# Shaping a minibinder against a DUF2007 protein

Our starting design was a helical minibinder of 90 residues, which sat with its second and fourth helices against a DUF2007 domain-containing protein from Bacteroidota. Every structure and binding effect I describe was predicted by a model, and none should be taken as an experimental finding.

The target sequence: METSSNKLVTVLSSAFLHEIQIAKSKLQSEGIQSFIPDENMALIGFVENYRLQIRSFDVMRAKLILNSILE

The starting binder: SNFKLKPGMTKKEYAEAIAMLSREIAHGKSLKEKADAAQDLNRVANDMEEKYSLEEIEKVADEALELIKGDKKAEKTLKQAVRWWLEALQ

Predicted starting complex, target first:
Amino acid sequence: METSSNKLVTVLSSAFLHEIQIAKSKLQSEGIQSFIPDENMALIGFVENYRLQIRSFDVMRAKLILNSILE
Amino acid sequence: SNFKLKPGMTKKEYAEAIAMLSREIAHGKSLKEKADAAQDLNRVANDMEEKYSLEEIEKVADEALELIKGDKKAEKTLKQAVRWWLEALQ
Repeated sequence: METSSNKLVTVLSSAFLHEIQIAKSKLQSEGIQSFIPDENMALIGFVENYRLQIRSFDVMRAKLILNSILE
Repeated sequence: SNFKLKPGMTKKEYAEAIAMLSREIAHGKSLKEKADAAQDLNRVANDMEEKYSLEEIEKVADEALELIKGDKKAEKTLKQAVRWWLEALQ
């Protein structure tokens, strides 16, 4: 099992890739690296929900930032 | 936040750090101040994860809640941070 500090964790899920891409851009502007693991599958329509993932050491900061824009 | 982890922190020191950081998040004057304190709190949680079981970490968080007892905004903040961290472990 990977150590918790290297683990990728999902902080946002959406049926709409656009929403995930906006959140990714916001995290990037705050210096948080993030990933959309299913992005390539989105181009061919295979994904029901897209996920935005970050490393576990960023989860609290990312959640705080993303929740501030969802109010 | 200028918080720094140190080698050999005790459970009491972790609880004190969690309490302090929860207050900083709750009462921060800007998103940046809140986010910086949240990152420090995440580092504390991850450091504890290397040493303690989830049950032990939850007990340390409970002690931190006692240290901030009466500060309802900080209490809410700490409970929410624990929830986010636990969700991330799923």

Along binder helix 2, L31 and K34 lay against the target's L64, A35 and Q39 against its R61, and A38 and L41 against its M60. Binder N42 touched target F57 and M60 and hydrogen-bonded to the backbone of target V59 and M60, while binder E49 hydrogen-bonded to target S4.

On binder helix 4, W84 covered the target's K63 and L64, W85 met its M60, E87 formed a salt bridge with its K63, and A88 rested on its V9 and V59. Binder L89 made a backbone hydrogen bond with target K7.

Each variant carried one binder mutation and was compared with the reference, meaning the best design up to that point.

## The early turns of helix 2

If I had to sum up the prediction for K32R in a word, it'd be neutral. Neither lysine nor arginine kept up any contact with the target here, so exchanging one positive side chain for another probably had little to act on. The starting design remained the reference.

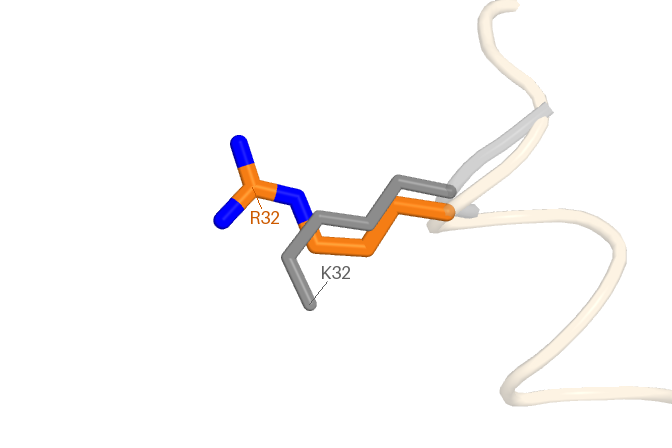
K32R is shown with the old side chain gray and the new one orange; target residues, blue in these close-ups, were too distant to draw. Here and below, any dashes link polar atoms that lie close in one sampled model; a bond that most other predictions lack is treated as absent in the text.

The predicted affinity conferred by Q39R roughly equalled that of the reference. Glutamine had rested against target R61, and arginine put a positive charge beside that already positive residue. You might expect a penalty, but these flexible side chains may have had room to ease the repulsion. The mutation was not kept.

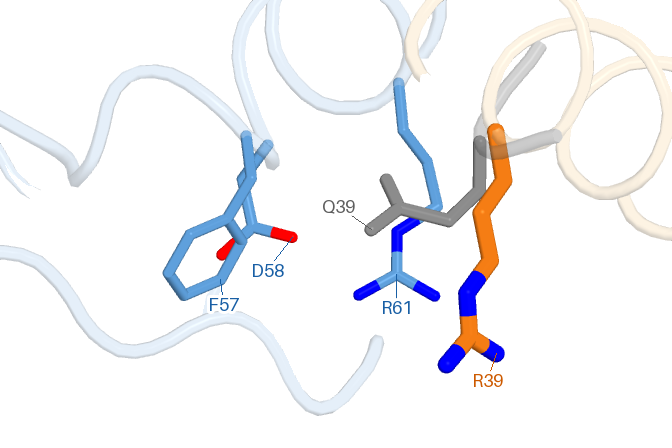
Q39R is shown with target F57, D58 and R61.

## Facing the target's helix and neighbouring strand

A note on W84V: predicted binding went down. Tryptophan had spread across target K63 and L64, whereas with valine the binder could not be placed reliably, leaving no new contacts to interpret. My inference is that a short, branched side chain covered too little of this surface. W84 stayed.

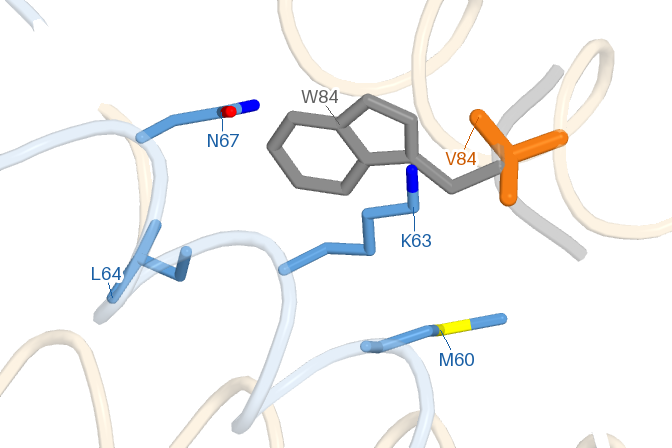
W84V, laid onto the earlier design's pose, appears with target M60, K63, L64 and N67.

The A45F variant's modelled affinity for the target increased greatly. Alanine on helix 2 had only grazed target M60, but phenylalanine packed against it. Aromatic rings pair well with methionine's polarizable, sulfur-containing side chain, and this ring probably filled space that alanine had left empty. The variant became the reference.

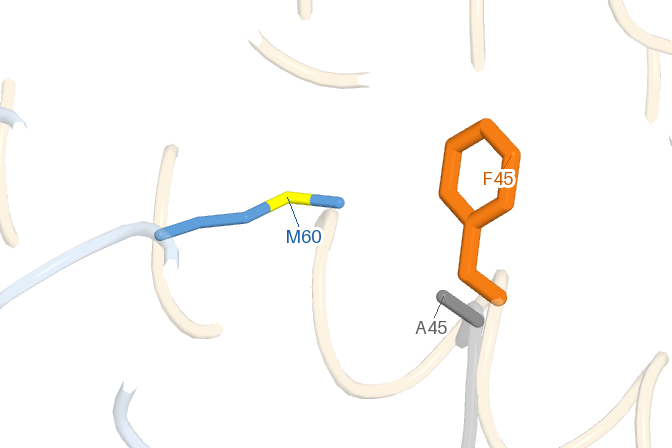
A45F is shown beside target M60.

In a word, the prediction for A88F was worse. On helix 4, alanine had sat against target V9 and V59, and phenylalanine kept those partners while also reaching target V11 and K63. Touching more residues need not mean fitting better: the ring may have crowded a place where a methyl group allowed close approach. A88 was retained.

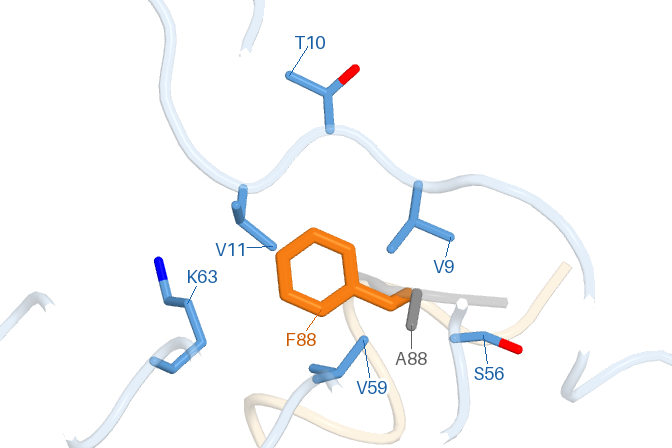
A88F appears among target V9, T10, V11, S56, V59 and K63.

The computed affinity conferred by A81M exceeded that of the reference. Alanine on helix 4 had contacted target M60, and methionine extended to target L64 as well, plausibly because its flexible, nonpolar chain could follow the surface between them. Binder W84 also gained target N67, although binder K34 lost target L64 and binder Q90 lost a backbone hydrogen bond with target K7. A81M joined A45F in the reference.

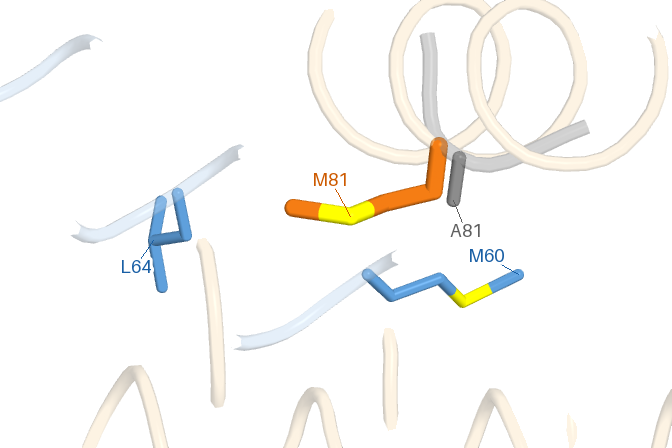
A81M is shown with target M60 and L64.

As for L41I, expected binding went down. Leucine on helix 2 had nestled against target M60, which isoleucine scarcely reached. The two are the same size, but isoleucine branches nearer the backbone, so shape was the likely problem. Contacts gained between binder K34 and target L64, and between binder E87 and target K63, did not compensate. Leucine stayed.

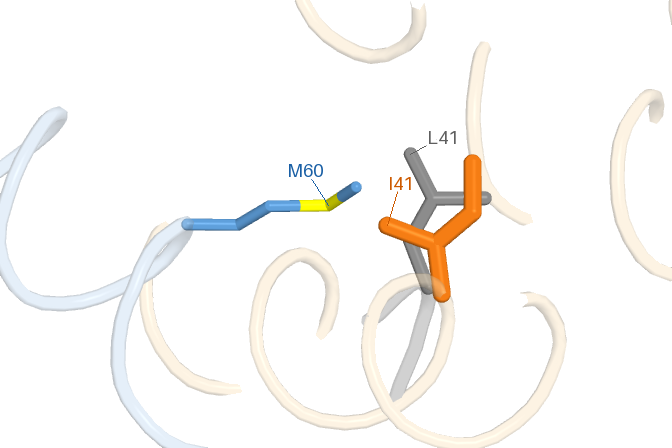
L41I appears next to target M60.

The A38P variant's predicted affinity was about maintained. Alanine had touched target M60, and proline added target R61 and L64. Binder E50 gained a hydrogen bond to target S4, while binder Q39 lost one to the backbone of target F57. Proline tends to strain a helix, which may have offset the extra packing from helix 2. The reference was unchanged.

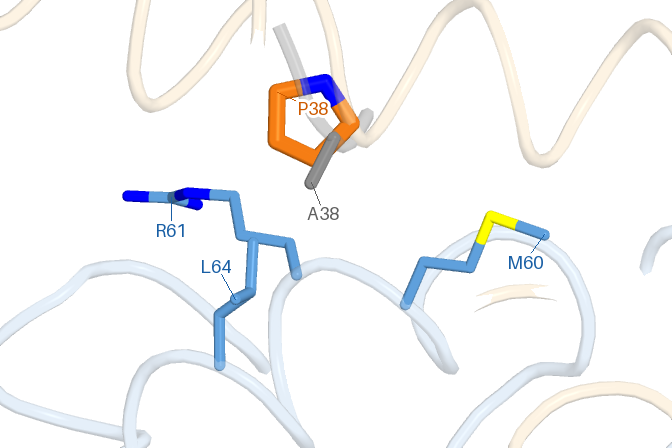
A38P is shown with target M60, R61 and L64.

My word for the computed effect of W84F would be neutral. Tryptophan now spanned target K63, L64 and N67; phenylalanine held only K63, while binder K34 returned to target L64. Taken with the valine result, this suggested that an aromatic ring lying along the lysine's hydrocarbon stem could be enough. The reference kept tryptophan.

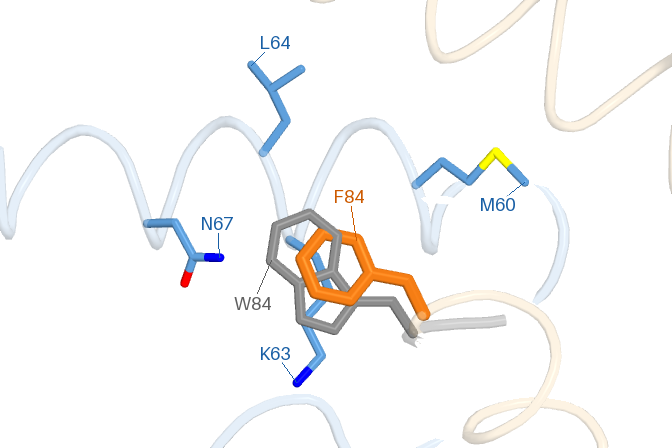
W84F appears with target M60, K63, L64 and N67.

The modelled affinity conferred by L41A trailed that of the reference. Shortening the side chain nearly removed its contact with target M60. Binder Q39 also lost a hydrogen bond to target D58, and binder W84 and A88 parted from target N67 and V9, respectively. Binder K34 and E87 made the same gains as with isoleucine, but leucine's reach apparently mattered more, and L41 stayed.

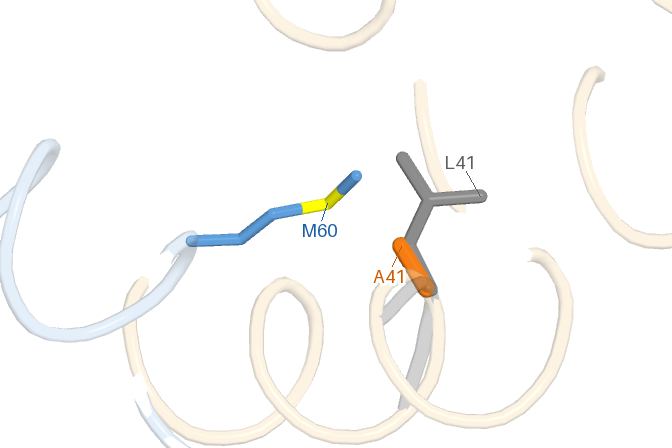
L41A is shown beside target M60.

A note on M81Y: predicted binding went down sharply. Methionine had bridged target M60 and L64, whereas tyrosine met only M60, and binder W84 lost target L64 too. A rigid ring with a polar tip probably could not settle where the flexible chain had, and may have displaced its neighbour. M81 was retained.

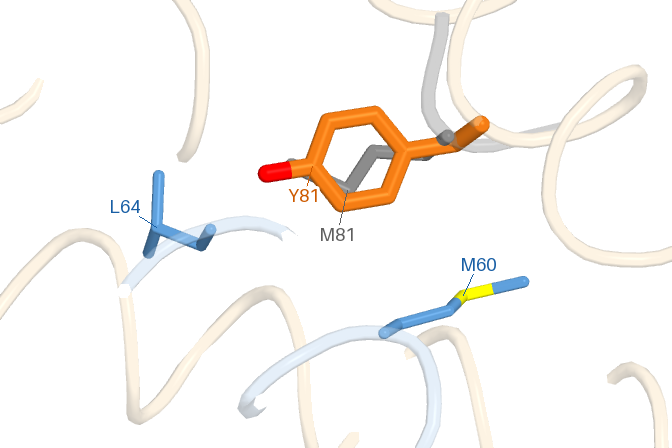
M81Y appears with target M60 and L64.

The N42W variant's computed affinity decreased greatly. Asparagine on helix 2 had combined packing against target F57 and M60 with hydrogen bonds to the backbone of target V59 and M60. With tryptophan, no trustworthy arrangement of the complex emerged. I would infer that the bulky ring could not replace a compact amide so close to the target's main chain. N42 stayed.

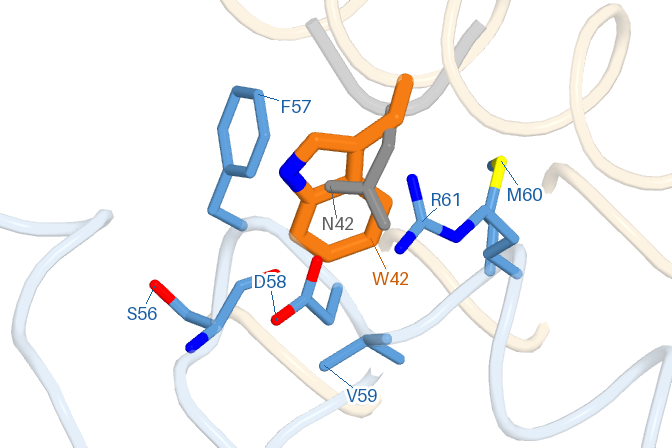
N42W is shown with the target stretch from S56 to R61.

## The target's N-terminal edge and the M60 patch

Summed up in a word, the prediction for N46D was better. Asparagine on helix 2 had just brushed target F57, while aspartate settled against target S5. A negative charge can be favorable near the start of a helix, where that serine lay, but the contact alone did not establish the reason. N46D was carried forward with A45F and A81M.

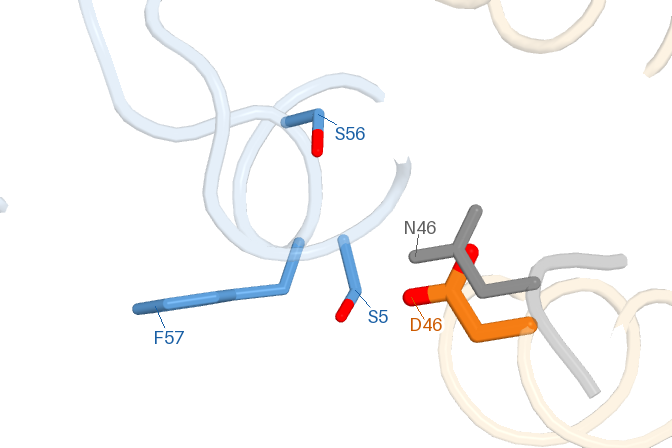
N46D appears with target S5, S56 and F57.

Tried on this updated design, L41A conferred a predicted affinity that again trailed the reference's. Alanine hardly reached target M60, and binder A35 and W84 lost target I65 and N67, respectively. Binder K34 and E87 once more picked up target L64 and K63. The repeat strengthened the case for leucine's packing, and L41 was kept.

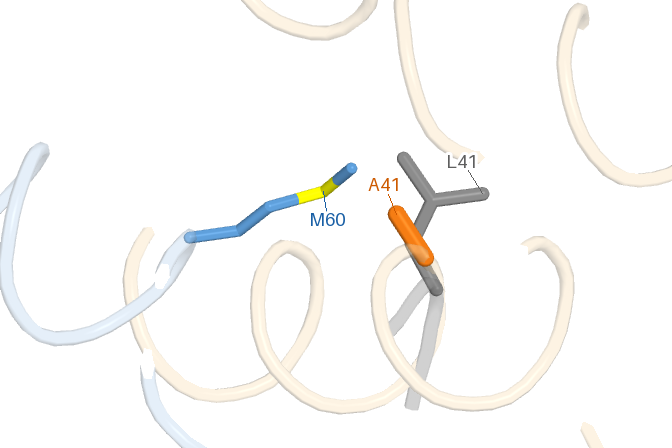
L41A is drawn with target M60.

On W85E, my note is that modelled binding went down steeply. Glutamate on helix 4 still touched target M60, as tryptophan had, but replacing a broad ring with a charge beside methionine probably sacrificed burial and made shedding water costly. Binder N42 gained a hydrogen bond to the backbone of target S56, while binder A35, E49 and A88 lost their links to target I65, S4 and K7, respectively. Tryptophan stayed.

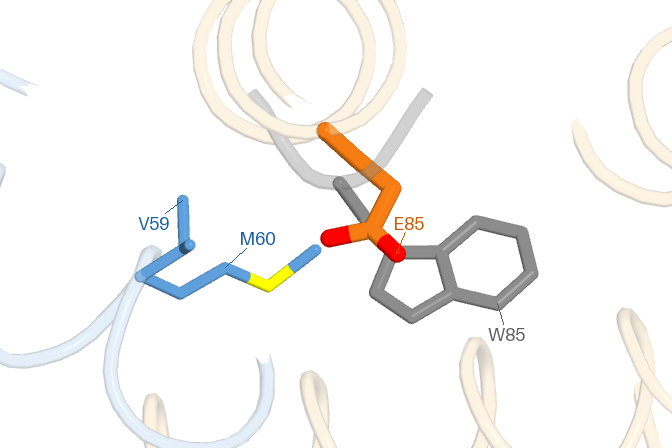
W85E is shown with target V59 and M60.

The E49L variant's expected affinity was essentially maintained. Glutamate, late in helix 2, had hydrogen-bonded to target S4, and leucine only skimmed that serine. A hydrogen bond at an interface's edge competes with water, which may explain why losing it mattered so little. The mutation was not adopted.

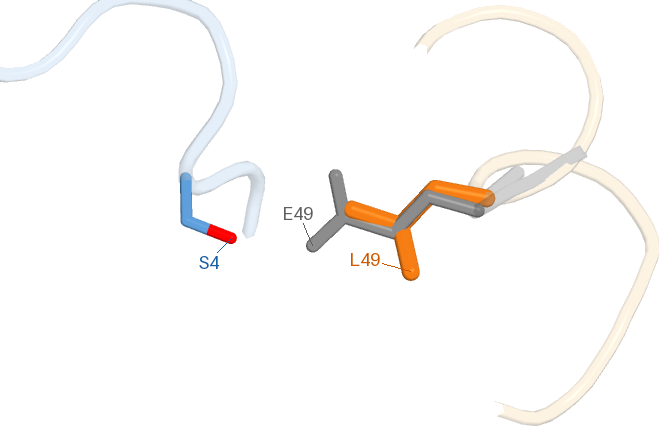
E49L appears beside target S4.

If I gave the prediction for D46E one word, it'd be worse. Aspartate had contacted target S5; the longer glutamate instead lay against target F57 and hydrogen-bonded to its backbone. Binder N42 gained a bond to the backbone of target S56, and binder E49 lost its bond to target S4. With charge unchanged, the likely difference was where that charge sat. D46 remained.

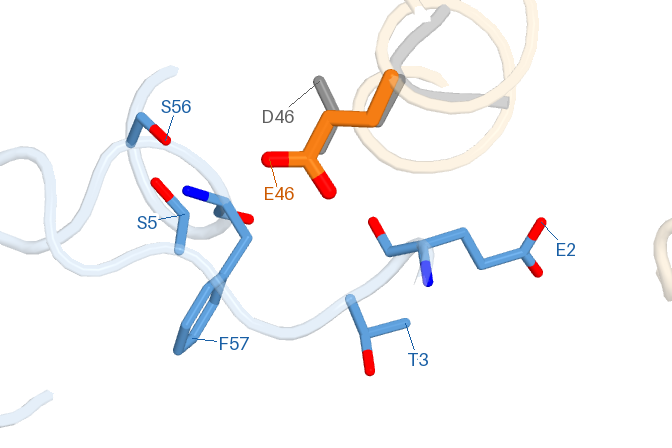
D46E is shown among target E2, T3, S5, S56 and F57.

The computed affinity conferred by E49K about equalled that of the reference. Lysine gave up the hydrogen bond to target S4 and found no lasting partner. Tolerance of both leucine and a reversed charge suggested that this position contributed little, and the reference kept glutamate.

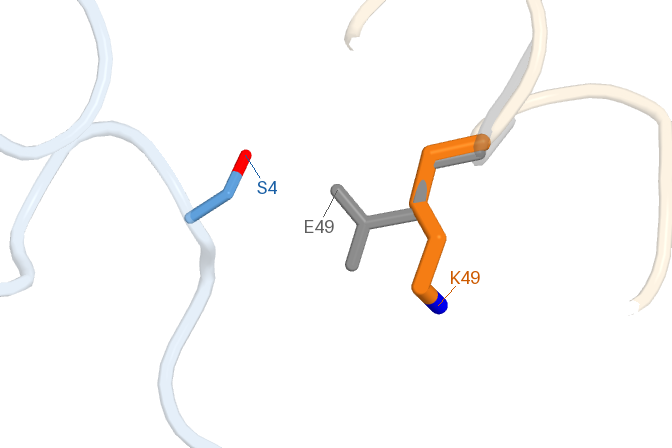
E49K appears with target S4.

## The interface as a whole

The best design combined A45F, N46D and A81M. It was predicted to bind far better than the start, with a confidently modelled interface.

Its sequence: SNFKLKPGMTKKEYAEAIAMLSREIAHGKSLKEKADAAQDLNRVFDDMEEKYSLEEIEKVADEALELIKGDKKAEKTLKQMVRWWLEALQ

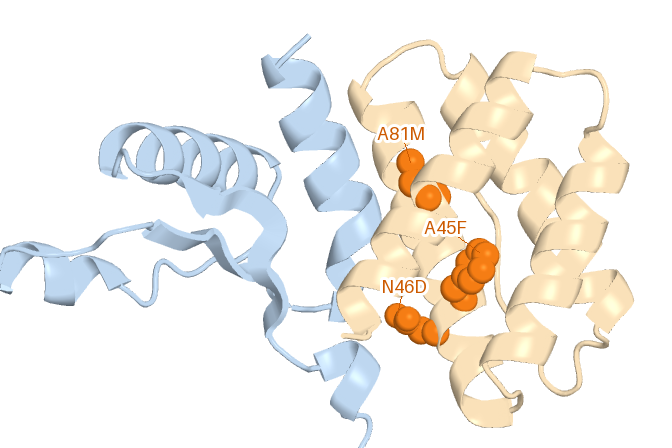
The whole final complex is shown with the target pale blue, the binder pale orange and side chains that differ from the start as orange spheres.

So what did this target want? The predictions favored a fitted, nonpolar surround for its M60, supplied by binder leucine at 41, phenylalanine at 45, tryptophan at 85 and a flexible methionine at 81 that also reached target L64. They favored an aromatic ring at binder 84 against target K63, and a small alanine at binder 88 against target V9 and V59. Among polar binder residues, they preferred compact ones: asparagine at 42 for the target's backbone, and aspartate at 46 beside target S5. Binder positions 32, 38, 39 and 49 tolerated the substitutions tried, without clear gain.

The changes to avoid in the binder, by these predictions, were bulky rings at 42, 81 or 88, shorter or earlier-branching side chains at 41, valine at 84, a longer acid at 46, and a negative charge at 85 against the target's methionine.